# Interface mutations in a minibinder against a Gordonia anti-sigma factor

The starting design was a 72-residue helical minibinder that rested its second and third helices against an anti-sigma factor from Gordonia. All structures and effects described here are model predictions, untested by experiment.

Target sequence: MNPLPEPPYSADLLADYDAGVLSPEVSAHLRSHLNDDARAQRILAALAATRAELASTPPPLQEVPAAVAERLQHLVEGLGNTSA

Starting design: SASHEKVMEEVLEYGRERWKEAGFSEEQIRYGEYLTKWKYKQVKERLSPSELAEALKQQVEEFLSYVLAKQQ

Co-folded model of the target and the binder:
Amino acid sequence: MNPLPEPPYSADLLADYDAGVLSPEVSAHLRSHLNDDARAQRILAALAATRAELASTPPPLQEVPAAVAERLQHLVEGLGNTSA
Amino acid sequence: SASHEKVMEEVLEYGRERWKEAGFSEEQIRYGEYLTKWKYKQVKERLSPSELAEALKQQVEEFLSYVLAKQQ
Repeated sequence: MNPLPEPPYSADLLADYDAGVLSPEVSAHLRSHLNDDARAQRILAALAATRAELASTPPPLQEVPAAVAERLQHLVEGLGNTSA
Repeated sequence: SASHEKVMEEVLEYGRERWKEAGFSEEQIRYGEYLTKWKYKQVKERLSPSELAEALKQQVEEFLSYVLAKQQ
């Protein structure tokens, strides 16, 4: 008996909805109620606006020193093998 | 798939540790996790698990760089 979420919906819940990680039942519930929830719509718009700002701002890719680039590559390549 | 979900979980843990060590606030860490999950949704159907790991880790590093640049 897990009740569906009730307004006002938290920013964390709305972020999970937007990222698609909620169960289908909870997602459908929110989708059917969001058309009438101006506060939730503003939060979702703010999430998208910040995401768009990040995408339009080029990363400050100054040349990364070779030692740092190697460390980053090792972390990426070794993600599943880090128990040492 | 289950492999894709495991990759996302591992990259989320990696990202949280990276951002915590960089001094990010809890709100910044939560937003970084949202961006990683959002990226996962956008690309999971097109990428193998190894390609997905690379894409999500790149997203983690891009957010790290973005926040650090704003702190200057």

On binder helix 2, Arg30 and Lys37 formed salt bridges with target Asp12 and Asp16, while Tyr31, Tyr34, Leu35 and Trp38 covered the surface around target Asp18, Leu47 and Arg51. On helix 3, Phe63 and Tyr66 lay against target Leu54.

## Trial 1: K41R

The predicted effect of K41R was weaker binding, so the starting design remained the baseline. Binder Lys41 had hydrogen-bonded to the backbone of target Asp18 and touched Ala19. The variant could not be placed reliably, suggesting that positive charge alone was insufficient here.

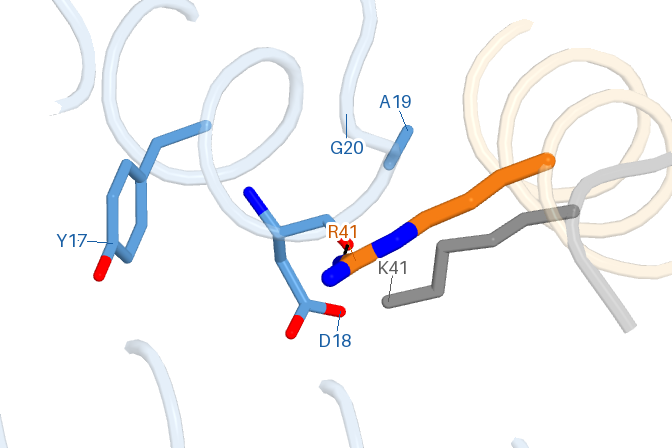
K41R, with the old side chain in gray, the new one in orange and target Tyr17, Asp18, Ala19 and Gly20 in blue. These views use one predicted model apiece and draw its polar contacts as dashes; only those that persist from model to model count as bonds in the text.

## Trial 2: K57L

Computed affinity after K57L stood above that of the baseline, and the mutation was kept. Lys57, on binder helix 3, had lacked a stable partner, whereas leucine nestled against target Val64 and Leu72, a hydrophobic patch that probably suited it better. The binder also shifted, bringing its Lys6, Val11 and Tyr14 against target Leu79, Leu72 and Pro65, respectively.

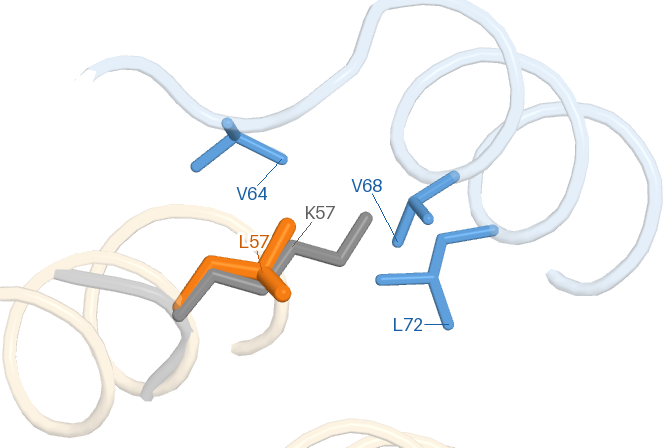
K57L beside target Val64, Val68 and Leu72, with the old binder laid onto the new pose.

## Trial 3: S65Q

With S65Q present, the binder's hold was expected to loosen, and serine was retained. Binder Ser65 had touched target Pro59 and hydrogen-bonded to the Pro60 backbone. No dependable pose emerged with glutamine, which may be too long to sit so close to this loop.

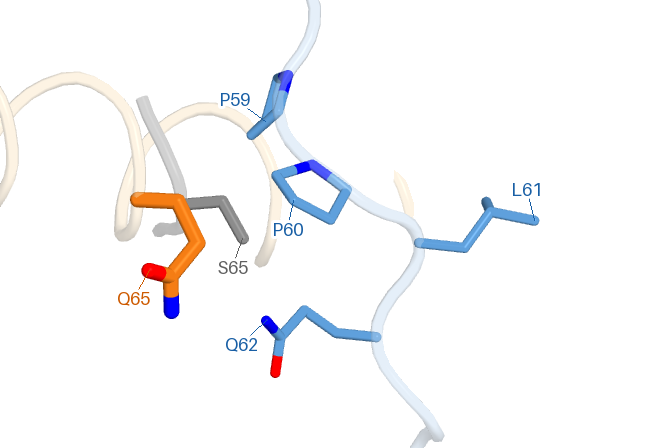
S65Q beside target Pro59, Pro60, Leu61 and Gln62.

## Trial 4: Y34K/Y66K

The modelled interaction of the Y34K/Y66K variant lost much of the baseline's strength, and the pair was dropped. Binder Tyr34 had hydrogen-bonded to target Asp18 and Arg51 amid Ala15, Ala19 and Leu47. Binder Tyr66 had bonded to target Glu53 and covered Thr50 and Leu54. Losing both rings left the pose uncertain, but their separate contributions were unresolved.

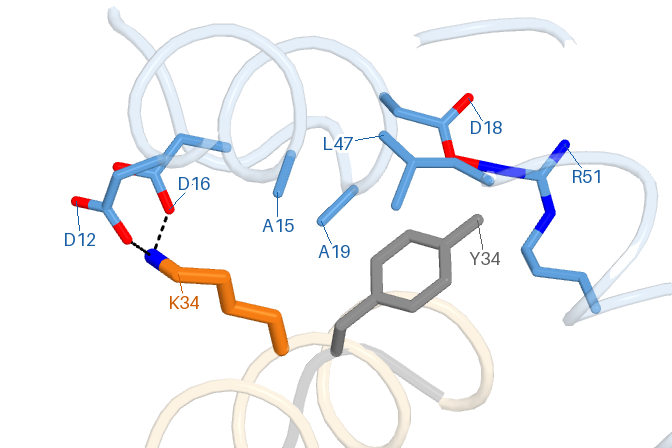
Y34K among target Ala15, Asp18, Ala19, Leu47 and Arg51.

## Trial 5: S50A/S65N

Once S50A/S65N was introduced, the design became a far weaker predicted binder and was set aside. Binder Ser50 had only grazed target Gln73 and Val76, whereas binder Ser65 bonded to the target's proline loop. Together with trial 3, this cast suspicion on S65N, although it was not isolated and the pose was unreliable.

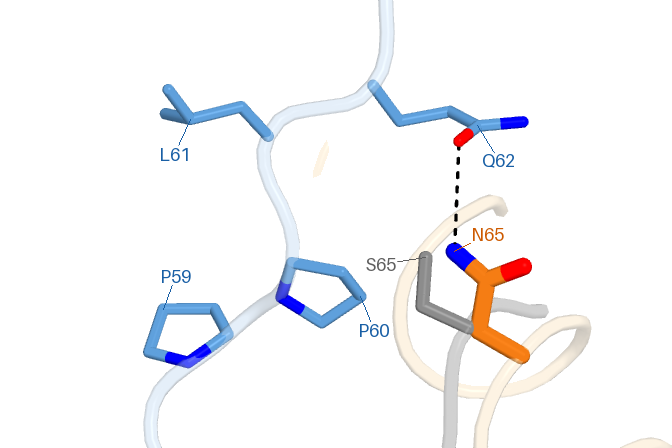
S65N beside target Pro59, Pro60, Leu61 and Gln62.

## Trial 6: F63Y

The F63Y variant was compared with the baseline, and its predicted binding was judged better, so it was carried forward. Both rings lay against target Leu54. Elsewhere, binder Leu57 gained target Val68, while binder Glu61 and Leu64 lost target Val64 and Gln62. The added hydroxyl showed no bond to the target, and the contacts did not clearly explain the gain.

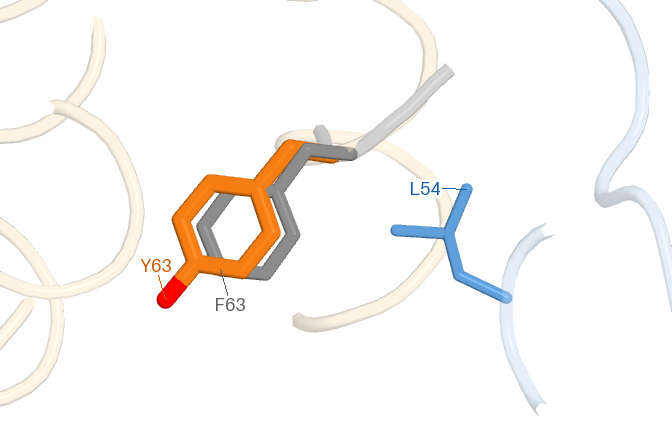
F63Y beside target Leu54.

## Trial 7: E10I/Y63I

The expected effect of E10I/Y63I was much weaker binding, and neither mutation was kept. Binder Glu10 had rested on target Leu72 and Leu75, and binder Tyr63 on target Leu54. Branched isoleucine may have replaced the ring poorly, but the variant had no reliable pose, and either mutation could have been responsible.

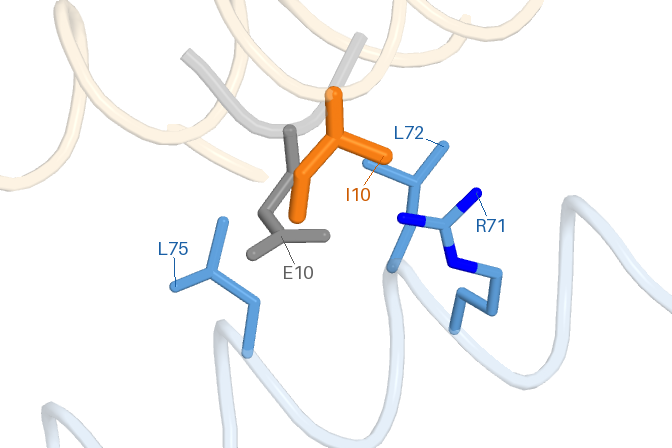
E10I beside target Arg71, Leu72 and Leu75.

## Trial 8: W38D

Predicted affinity after W38D stood far below that of the baseline, which was retained. Binder Trp38 had lain against target Asp18 and Arg51, and its replacement left the pose unresolved. Aspartate removed a broad packing surface and may also have been repelled by target Asp18.

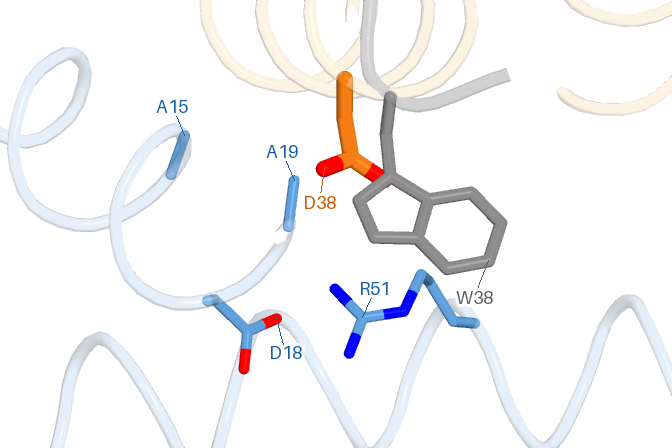
W38D beside target Ala15, Asp18, Ala19 and Arg51.

## Trial 9: Y34V/S50M

With Y34V/S50M present, the binder's modelled hold loosened greatly, and the variant was discarded. Valine could not reproduce the hydrogen bonds from binder Tyr34 to target Asp18 and Arg51, and methionine lacked the hydroxyl of binder Ser50, by now bonded to target Gln73. Either loss might explain why no clear pose emerged.

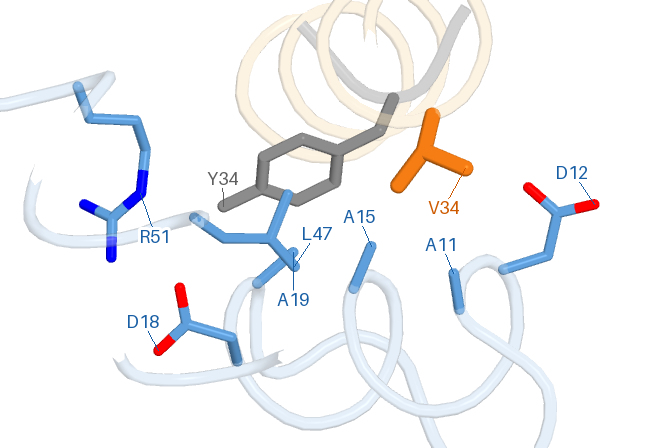
Y34V among target Ala15, Asp18, Ala19, Leu47 and Arg51.

## Trial 10: K37Y/Q59R

The computed interaction of the K37Y/Q59R variant weakened sharply, leaving the baseline unchanged. Binder Lys37 had leaned on target Val21, while binder Gln59 only brushed target Leu54. The variant could not be positioned with confidence. Lost charge near target Asp16 or added bulk at either site may have contributed.

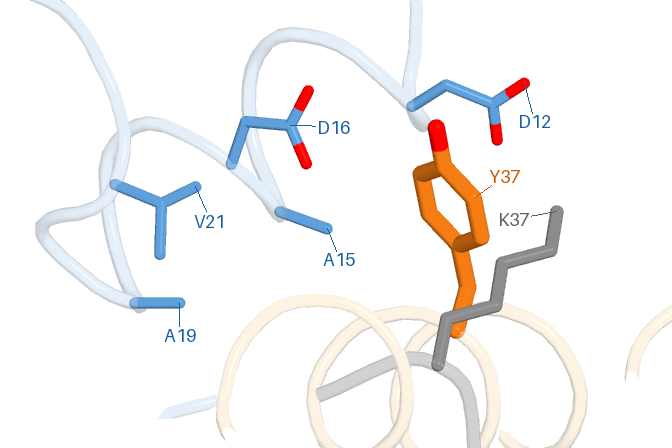
K37Y near target Asp12, Asp16, Ala19 and Val21.

## Trial 11: K6T/E62H

Once K6T/E62H was introduced, the design became a tighter predicted binder and the new baseline. Binder Glu62 had scarcely reached target Leu54 and Pro59. Histidine hydrogen-bonded to target Thr57 and the backbones of Leu54 and Pro58, and packed against Leu54 and Pro60. Binder Thr6 kept target Leu79 but lost Leu75, while binder Glu61, Ser65 and Tyr66 gained packing. His62 seemed the likelier contributor, though it was not tested alone.

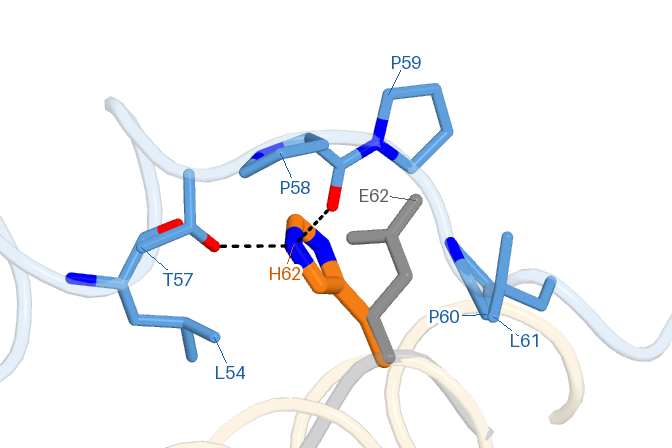
E62H beside target Leu54, Thr57, Pro58, Pro59 and Pro60.

## Trial 12: S3L

The S3L variant was assessed against the baseline, and its predicted binding was judged about equivalent, so serine stayed. Binder residue 3 exchanged target Leu79 for Val76. Binder Tyr14 gained target Pro65, but binder Lys37 lost its salt bridge to target Asp16. These changes may have roughly cancelled.

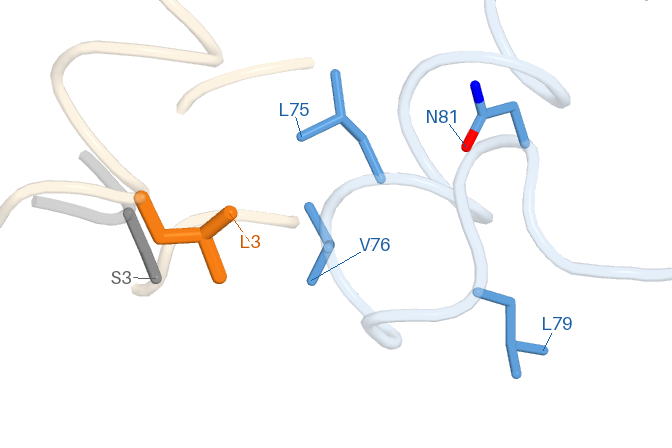
S3L near target Leu75, Val76, Leu79 and Asn81.

## Trial 13: K37M/S50N

The predicted effect of K37M/S50N was weaker binding, and the pair was not adopted. Binder Met37 still touched target Val21 but could not form the salt bridge to Asp16. Binder Asn50 met target Val76 in place of serine's hydrogen bonds to target Gln73, and binder Tyr34 lost target Ala19. A new salt bridge from binder Glu10 to target Arg71 apparently did not compensate.

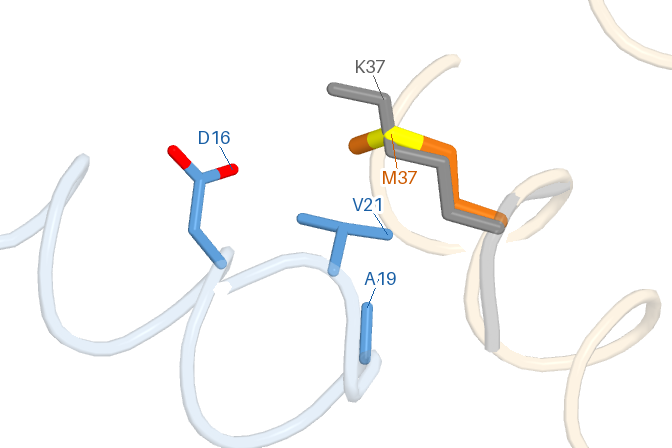
K37M beside target Asp16, Ala19 and Val21.

## Trial 14: Y34F

Computed affinity after Y34F stood far below that of the baseline, and tyrosine was retained. Phenylalanine preserved the ring of binder Tyr34, yet gave no trustworthy pose. Because only the hydroxyl was removed, its hydrogen bonds to target Asp18 and Arg51 appeared central, consistent with the lysine and valine variants.

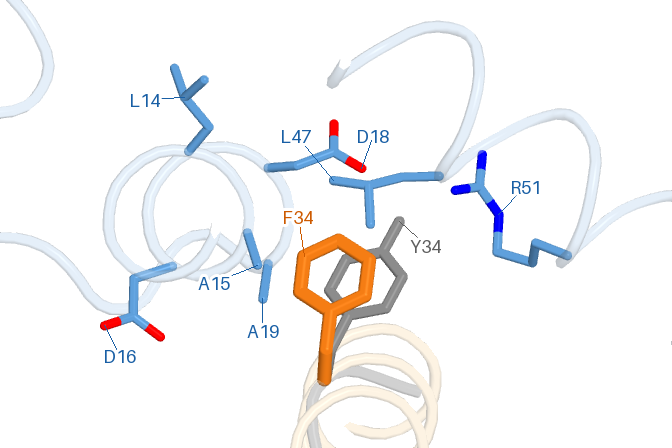
Y34F among target Ala15, Asp18, Leu47 and Arg51, with the variant laid onto the earlier design's pose.

## Trial 15: Y31H/L35A

With Y31H/L35A present, the binder's hold was predicted to tighten, and both mutations were kept. Binder Tyr31 had bonded to the backbones of target Leu47 and Arg51. Histidine instead bonded to target Thr50 and extended the packing on Leu47 and Thr50 to Ala46. Binder Ala35 gave up leucine's contact with target Arg51 and only skimmed Leu54.

Binder Val11, Arg30 and Lys41 gained contacts with target Leu72, Ala11 and Gly20, while binder His62 and Tyr66 each lost one with target Thr57. Smaller side chains may have let helix 2 settle better, but neither mutation could be credited separately.

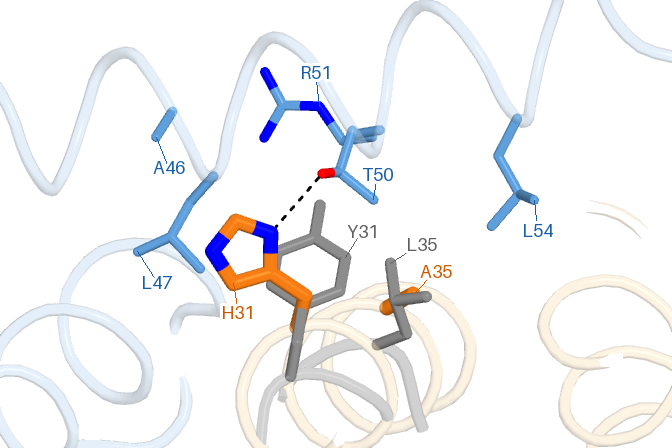
Y31H/L35A beside target Ala46, Leu47, Thr50, Arg51 and Leu54.

## Trial 16: Y63A

The modelled interaction of the Y63A variant lost a great deal of strength, and the baseline stood. Binder Tyr63 had covered target Thr50 and Leu54, and alanine left the pose uncertain. Alongside the phenylalanine and isoleucine variants, this suggested that the site called for an aromatic ring.

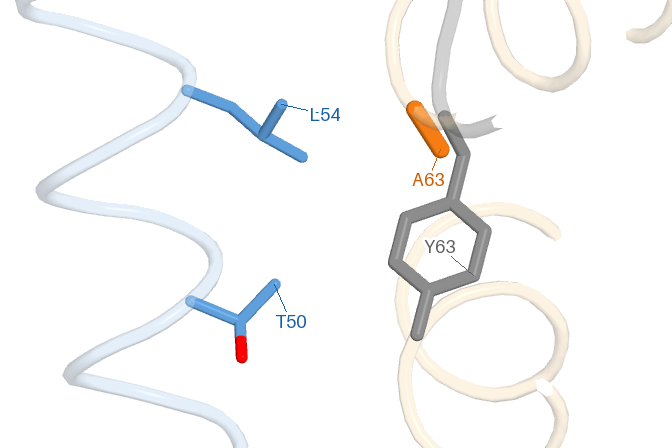
Y63A beside target Thr50 and Leu54.

## The best design and what the target favors

The best design carried K6T/Y31H/L35A/K57L/E62H/F63Y. Its predicted binding was far better than that of the starting design, and its interface was modelled with confidence.

Final design: SASHETVMEEVLEYGRERWKEAGFSEEQIRHGEYATKWKYKQVKERLSPSELAEALLQQVEHYLSYVLAKQQ

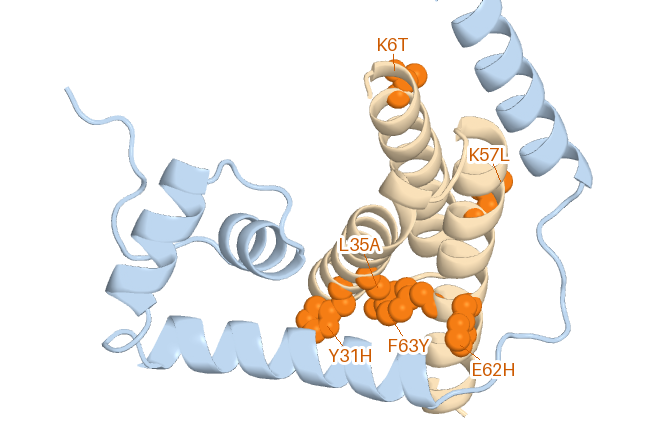
The final complex, with the target pale blue, the binder pale orange and side chains that differ from the start as orange spheres.

On binder helix 2, the predictions favor tyrosine at 34, bonding to target Asp18 and Arg51, and a broad tryptophan at 38 against target Arg51. They prefer lysine to arginine at 41. Paired mutations also support lysine at 37, near target Asp16, and histidine at 31 together with alanine at 35.

On binder helix 3, they favor hydrophobic leucine at 57 against target Val64, Val68 and Leu72, an aromatic ring at 63, preferably tyrosine, and a small serine at 65 beside the target's proline loop. Less directly, they support histidine at 62 along that loop, serine at 50 by target Gln73 and tyrosine at 66 by target Glu53.

The predictions argue against removing the hydroxyl at binder position 34, placing aspartate at 38, leaving lysine at 57, trimming the ring at 63 or lengthening the side chain at 65.